# A minibinder for an HTH gntR-type domain-containing protein

The target was an HTH gntR-type domain-containing protein from Pseudomonadota.

Target sequence: MRNPQHALKIDIDRRQTLPIYLQICERFKAAIRAKHLKPGDRVPALRALATQLNTARGTVETAYDILVDEGYLQMRGAAGTFVSSSLPASVLNLAAPRVRECADVPRAEPALT

Starting binder sequence: SSPRGRALRRAFRRFARRDSPRARRVLRRAIRDYFGDPQDSEYNIRFLDQGPRAFVRFMRRIL

Co-folded model of the target and the binder:
Amino acid sequence: MRNPQHALKIDIDRRQTLPIYLQICERFKAAIRAKHLKPGDRVPALRALATQLNTARGTVETAYDILVDEGYLQMRGAAGTFVSSSLPASVLNLAAPRVRECADVPRAEPALT
Amino acid sequence: SSPRGRALRRAFRRFARRDSPRARRVLRRAIRDYFGDPQDSEYNIRFLDQGPRAFVRFMRRIL
Repeated sequence: MRNPQHALKIDIDRRQTLPIYLQICERFKAAIRAKHLKPGDRVPALRALATQLNTARGTVETAYDILVDEGYLQMRGAAGTFVSSSLPASVLNLAAPRVRECADVPRAEPALT
Repeated sequence: SSPRGRALRRAFRRFARRDSPRARRVLRRAIRDYFGDPQDSEYNIRFLDQGPRAFVRFMRRIL
């Protein structure tokens, strides 16, 4: 329990077409669902995570913006970014998951539309 | 607040106001600068090219 860095370890798959920022989003959501990240927990600053993952700051910023929009994270300005105190119902294990409607974010492209 | 983020917001607002070949060129350059990694930037450029209305909705949510 003393090593939360294991729970937040993010492995980027550069061999697939899925954008890196969507992969980051899924790893945060998985960690929150598994309760490895709990409401009120501080998450890394944008610059720190971008350095850790060797990716552009804009990639991490986009992932965090999506997570804030979906209710997983809260940005508190100079204080940093935190796991939301009011997590979505699907994370709280209250309702059946909405498998199709994860968000309006673009999906990996399985075929042309 | 970053310079690349500000440039992206500017380019996006101009594109959303008037979709033109120049607005798209400026926006594509801003996307490439902002993301840096082709896995992300080319994904978003394809998103813009194939679904500009959905792209505008997505960008308005996160910008």

All structures and binding outcomes described here were predicted by computer rather than measured.

## Binder helices 2 and 3

The first step applied Gln50Met to the starting design, the initial template. Once the edit was adopted, the binder was predicted to bind far more loosely. Gln50, in helix 3, had only grazed target Leu112, yet the variant could not be placed reliably on the target. So faint a contact did not explain the loss.

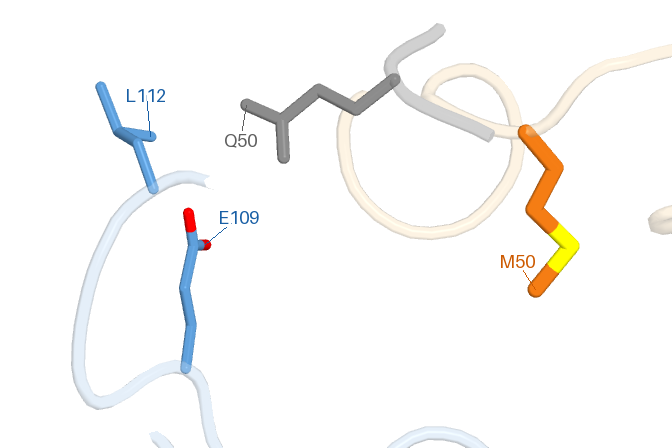
Gln50Met laid onto the template's pose near target Glu109 and Leu112, with the old side chain gray, the new one orange and target residues blue. In every panel, a dashed line is a polar contact in that particular model; some don't hold up in repeat predictions, and the text doesn't count them.

When Tyr34Gly and Phe47Gln were applied together, predicted binding fell sharply. Tyr34, in helix 2, had rested on target Gly58 and hydrogen-bonded to Glu61, while Phe47, in helix 3, had leaned on target Pro106. Both rings were gone and no dependable binding mode emerged. Glycine may also have loosened the helix.

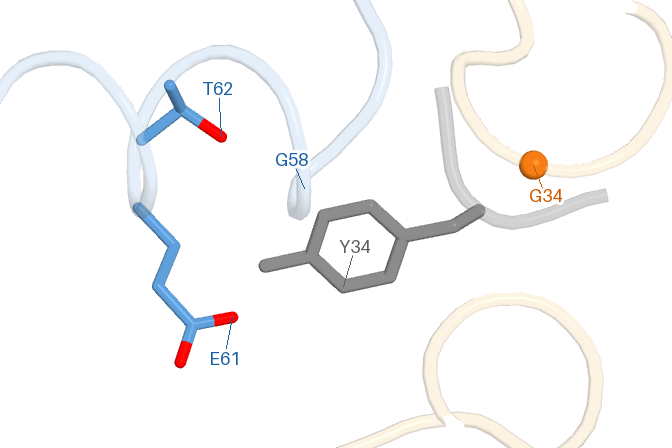
Tyr34Gly beside target Gly58, Glu61 and Thr62.

The next step modelled Tyr34Asn, Asp40Tyr and Arg61Asn, which appeared to impair binding severely, leaving the binder's placement uncertain. Asp40, in helix 3, had nestled against target Pro19, Ile20 and Tyr21, hydrogen-bonding to the Ile20 backbone and Thr59. Arg61, in helix 4, had formed salt bridges with target Asp69 and Asp104. A bulky ring probably suited the first site poorly, and a neutral amide the second.

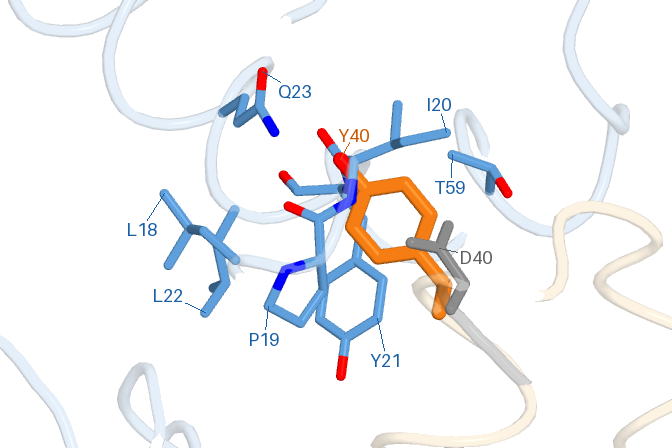
Asp40Tyr laid onto the template's pose near target Pro19, Ile20, Tyr21 and Thr59.

Checked in silico, Phe35Tyr looked like an upgrade. The helix 2 ring still lay against target Tyr21, Gly58, Thr59 and Thr62, and the residue now hydrogen-bonded to Thr62. Binder Asp40 also gained a bond to the target's Tyr21 backbone, and binder Phe47 reached target Val105. The added hydroxyl probably suited this threonine-lined patch, offering a polar partner without sacrificing packing. This variant became the template.

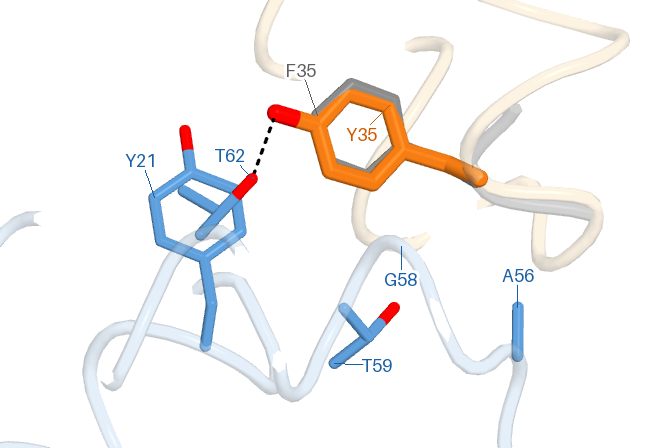
Phe35Tyr among target Tyr21, Gly58, Thr59 and Thr62.

## Helix 4 and the polar contacts

With Ala54Gly and Phe58Asn adopted in helix 4, the modelled binder held the target much more loosely. Position 54 made no lasting contact before or after, whereas Phe58 had lain against target Ile66 and Val105, which asparagine did not engage. The binder shifted, and its Arg61 lost the salt bridge to target Asp69. Lost hydrophobic packing was a plausible cause, though glycine could have contributed.

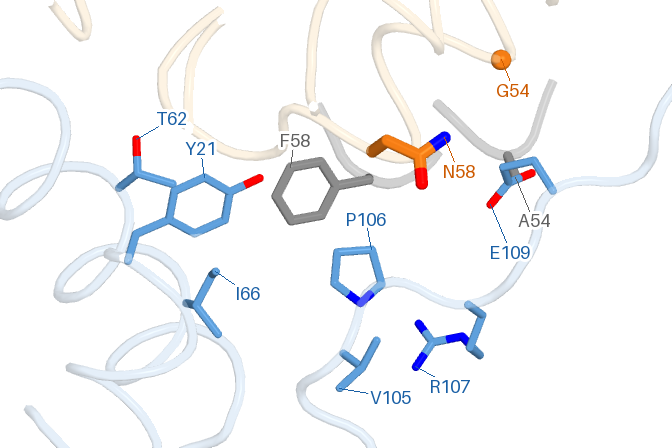
Phe58Asn and Ala54Gly, with target Tyr21, Thr62, Ile66 and Val105.

Applying Tyr34Lys and Arg61Lys sent predicted binding steeply down. The template's Tyr34 had met target Gly58 and Glu61, and its Arg61 had paired with target Asp69. Lysine could in principle complement either acid, but the variant found no convincing position, suggesting that charge alone could not replace both the ring and the flat guanidinium group.

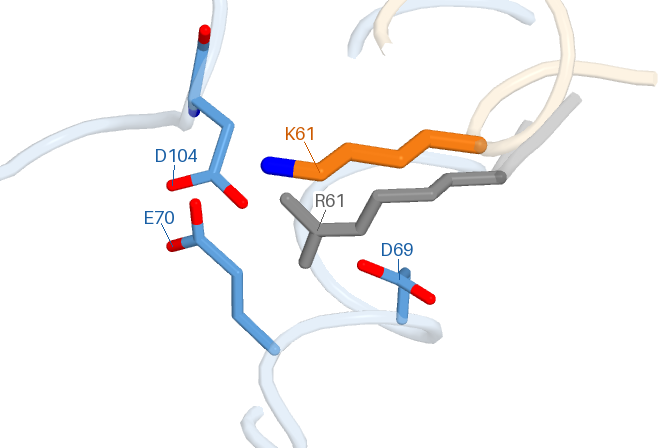
Arg61Lys laid onto the template's pose near target Asp69, Glu70 and Asp104.

Tyr34Phe, Gln39Ser and Arg61Pro were modelled next and appeared to weaken binding greatly. Phe34 still touched target Gly58 and Glu61 but lacked the hydrogen bond. Gln39, in helix 3, had bonded to the target backbone at Asp13, Gln16 and Leu18, whereas the shorter serine merely brushed Pro19 and Ile20. Pro61 formed no salt bridge and may have distorted helix 4. The binder moved, having lost polar links at all three sites.

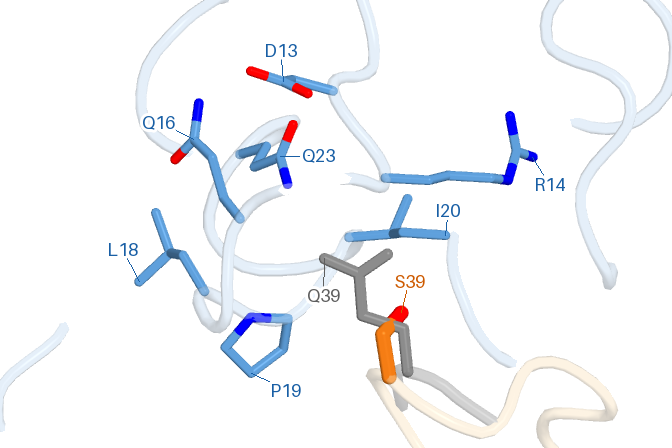
Gln39Ser beside target Asp13, Gln16, Leu18, Pro19 and Ile20.

In silico, Tyr34Lys with Gln39Glu looked like a major downgrade, and no trustworthy complex formed. Glutamate matches glutamine in size but cannot donate hydrogen bonds, so it may have been unable to hold the backbone of the target's Asp13–Leu18 loop. The simultaneous loss of the binder's Tyr34 ring kept the cause ambiguous.

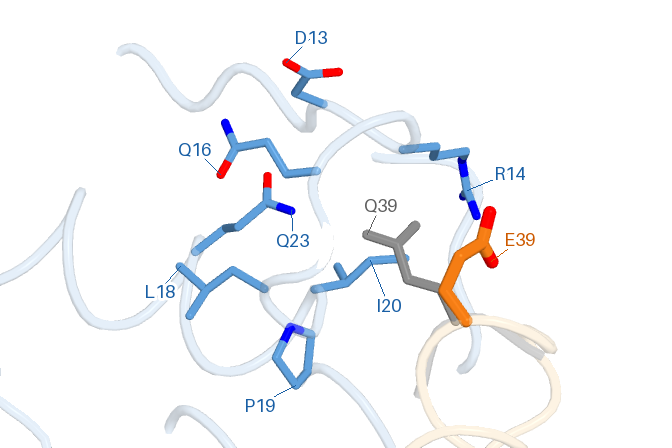
Gln39Glu beside the target loop bearing Asp13, Gln16 and Leu18.

Once Phe58Thr was introduced alone, the binder was expected to bind far less tightly. Threonine made no steady contact where phenylalanine had covered target Ile66 and Val105. This isolated the position, and suggested that a small, partly polar side chain could not reach the hydrophobic surface.

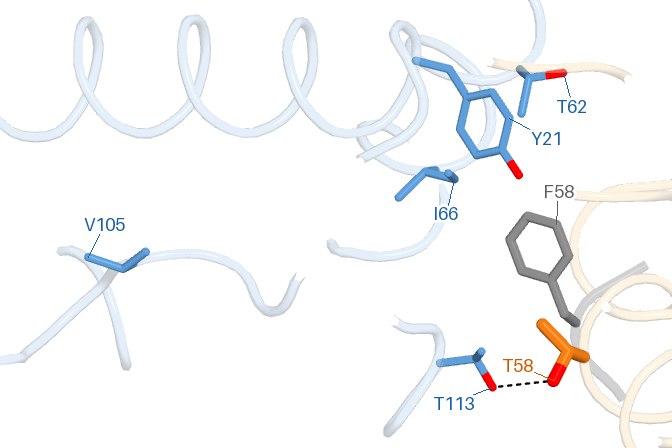
Phe58Thr near target Tyr21, Thr62, Ile66 and Val105.

When Phe58Glu was applied instead, computed binding again dropped heavily. Glutamate gave up target Ile66 and Val105 and only skimmed Asp104 and Arg107, while binder Asp40 and Asn44 each lost an interaction with target Tyr21. A longer but charged side chain seemed no substitute for the nonpolar ring.

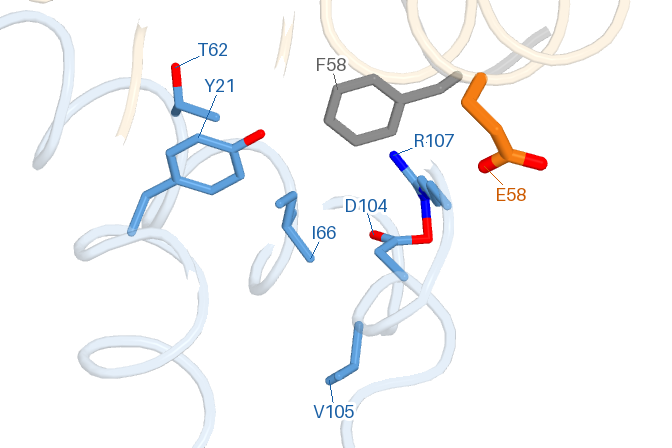
Phe58Glu near target Ile66, Asp104, Val105 and Arg107.

## Around target Ile20 and Tyr21

This step modelled Ala7Arg and Asn44Phe, and the pair appeared to enhance binding. Position 7, in helix 1, stayed clear of the target. In helix 3, Asn44 had hydrogen-bonded to target Tyr21, whereas phenylalanine simply lay against it. Binder Tyr43 and Phe58 also closed on Tyr21, although binder Tyr35 and Asp40 ceased packing there and Asp40 lost its bond to target Thr59. An aromatic cluster may have outweighed those losses, but neither edit was tested alone. Both entered the template.

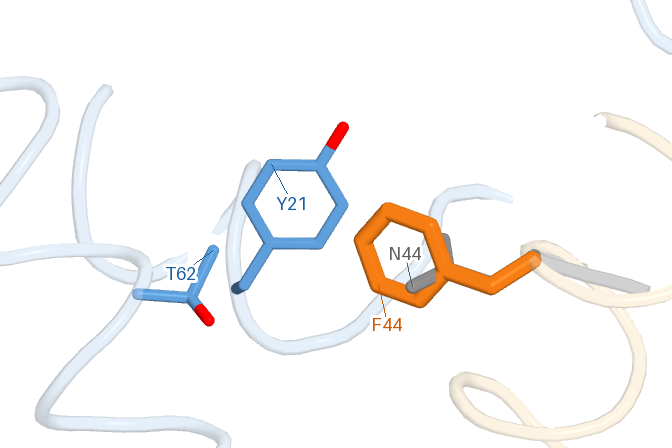
Asn44Phe beside target Tyr21 and Thr62.

A computational check of Tyr34Glu with Gln39Glu pointed to a large downgrade, with no reliable docking. The first edit put an acid where tyrosine had bonded to target Glu61, inviting repulsion. The second removed the amide from a residue that had bonded to the target backbone at Gln16 and Leu18.

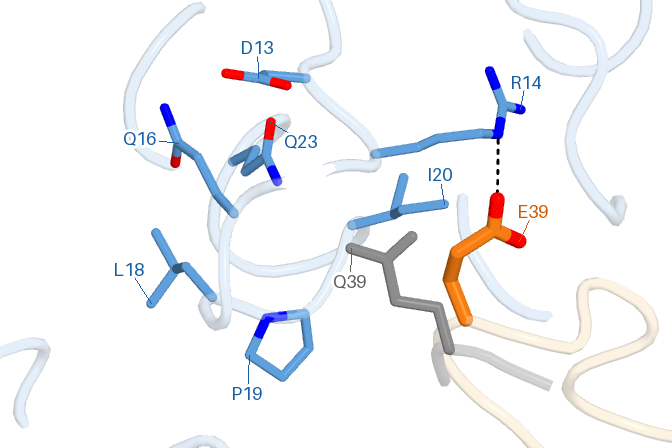
Gln39Glu near target Gln16, Leu18 and Ile20.

With Tyr35Phe, Gln39Met and Phe44Tyr in place, the predicted hold was much looser and the binding mode unresolved. The edits removed the hydroxyl facing target Thr62, took away the amide facing the target loop, and added a hydroxyl beside target Tyr21. The first reversed an earlier gain, but the shares of the loss could not be separated.

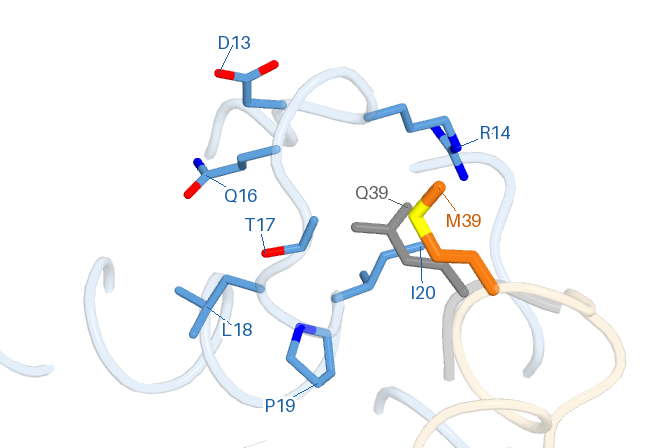
Gln39Met laid onto the template's pose near target Gln16, Leu18 and Ile20.

When Asp37Tyr, Phe58Tyr and Ile62Lys were applied, predicted binding plunged and no credible arrangement remained. Asp37, in a binder loop, had touched target Ile20 and hydrogen-bonded to Thr55. Phe58 had met target Tyr21 and Ile66, and Ile62, in helix 4, had met target Thr62 and Asp65. Extra bulk in the loop, or polar groups at the two packing sites, could have been responsible.

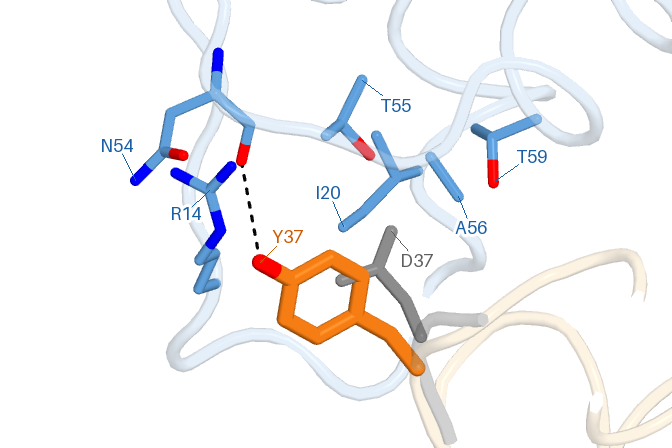
Asp37Tyr near target Arg14, Ile20 and Thr55.

## The target helix bearing Glu61, Thr62 and Asp65

Modelled together, Ser1Arg, Gly5Arg and Phe47Leu appeared to strengthen binding. Neither Ser1 nor Gly5 had engaged the target. Now Arg5, in helix 1, formed salt bridges with target Glu61 and Asp65, and Arg1 just reached Glu61. Leu47 gave up the contact with target Pro106, while binder Phe58 gained one with target Thr62. Pairing with the two acids was the likeliest benefit, though it was not isolated. All three edits joined the template.

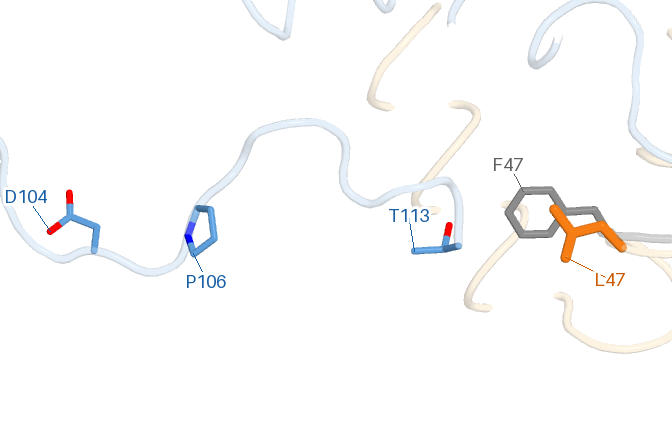
Phe47Leu near target Asp104, Pro106 and Thr113.

Examined in silico, Tyr35Lys, Ala54Leu and Arg57His looked like a severe downgrade, leaving the complex ill-defined. Ala54 and Arg57, in helix 4, had made no persistent target contacts. Tyr35 had covered target Gly58, Thr59 and Thr62, bonding to Thr62 and, through backbone, to Thr59. A flexible, charged lysine probably filled that site poorly, although the other edits may have mattered.

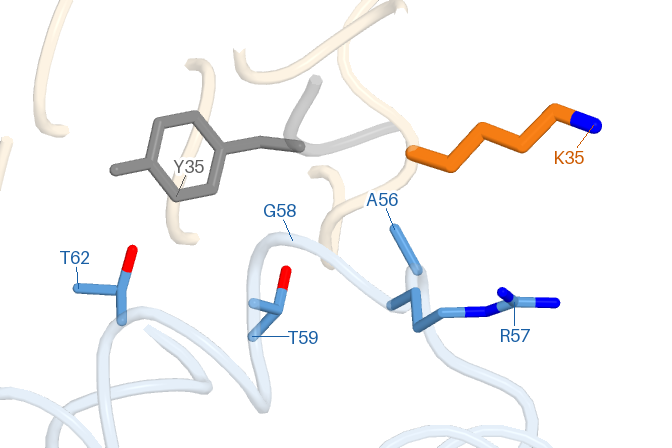
Tyr35Lys laid onto the template's pose near target Gly58, Thr59 and Thr62.

Once Tyr34Gln was adopted, the binder was predicted to bind much more weakly. Glutamine kept both the contact with target Gly58 and the hydrogen bond to Glu61. However, binder Tyr35 lost its backbone bond to target Thr59, and binder Phe58 and Ile62 left target Thr62, with Ile62 picking up target Ile66. The ring may therefore have helped seat the wider interface, which a flexible amide could not.

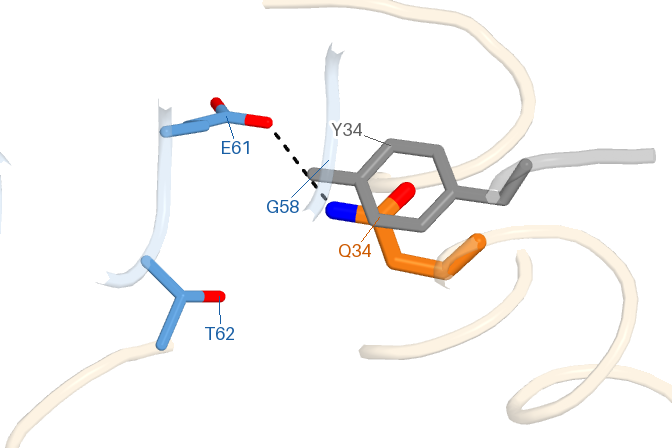
Tyr34Gln beside target Gly58, Glu61 and Thr62.

## What the target wants from a binder

The best design carried Ser1Arg, Gly5Arg, Ala7Arg, Phe35Tyr, Asn44Phe and Phe47Leu. It was predicted to bind far better than the starting design, through a confidently modelled interface.

Final binder sequence: RSPRRRRLRRAFRRFARRDSPRARRVLRRAIRDYYGDPQDSEYFIRLLDQGPRAFVRFMRRIL

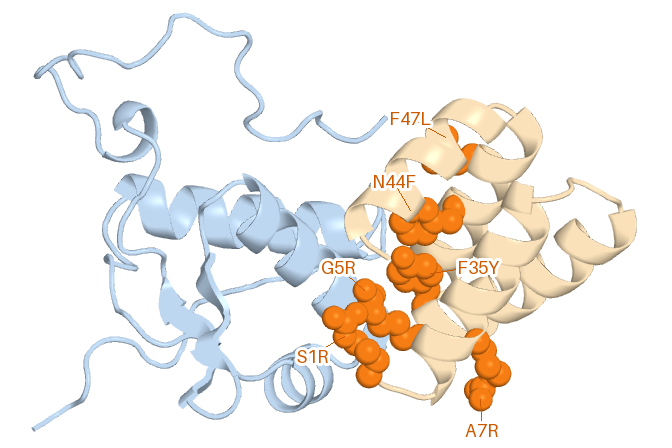
The final complex, with the target pale blue, the binder pale orange and side chains that differ from the start as orange spheres.

The predictions favored an aromatic core: binder Tyr34 and Tyr35 over the target's Gly58–Thr62 stretch, hydrogen-bonding to Glu61 and Thr62, and binder Tyr43, Phe44 and Phe58 around target Tyr21. Phe58 also covered target Ile66, with binder Ile62 packed against target Thr62 and Asp65. Single edits gave the firmest support for tyrosine at binder positions 34 and 35 and phenylalanine at 58.

Around this core, the favored designs kept binder Gln39 and Asp40 bonded to the target backbone between Asp13 and Tyr21. Charges were complementary, with binder Asp37 facing target Arg14, binder Arg5 facing target Glu61 and Asp65, and binder Arg61 facing target Asp69 and Glu70. These preferences rested on combined edits and were less certain.

In the binder, the predictions argued against small or charged residues at 58, methionine at 50 and every replacement tried for Tyr34, Gln39 or Arg61, with the last two changed only alongside other positions.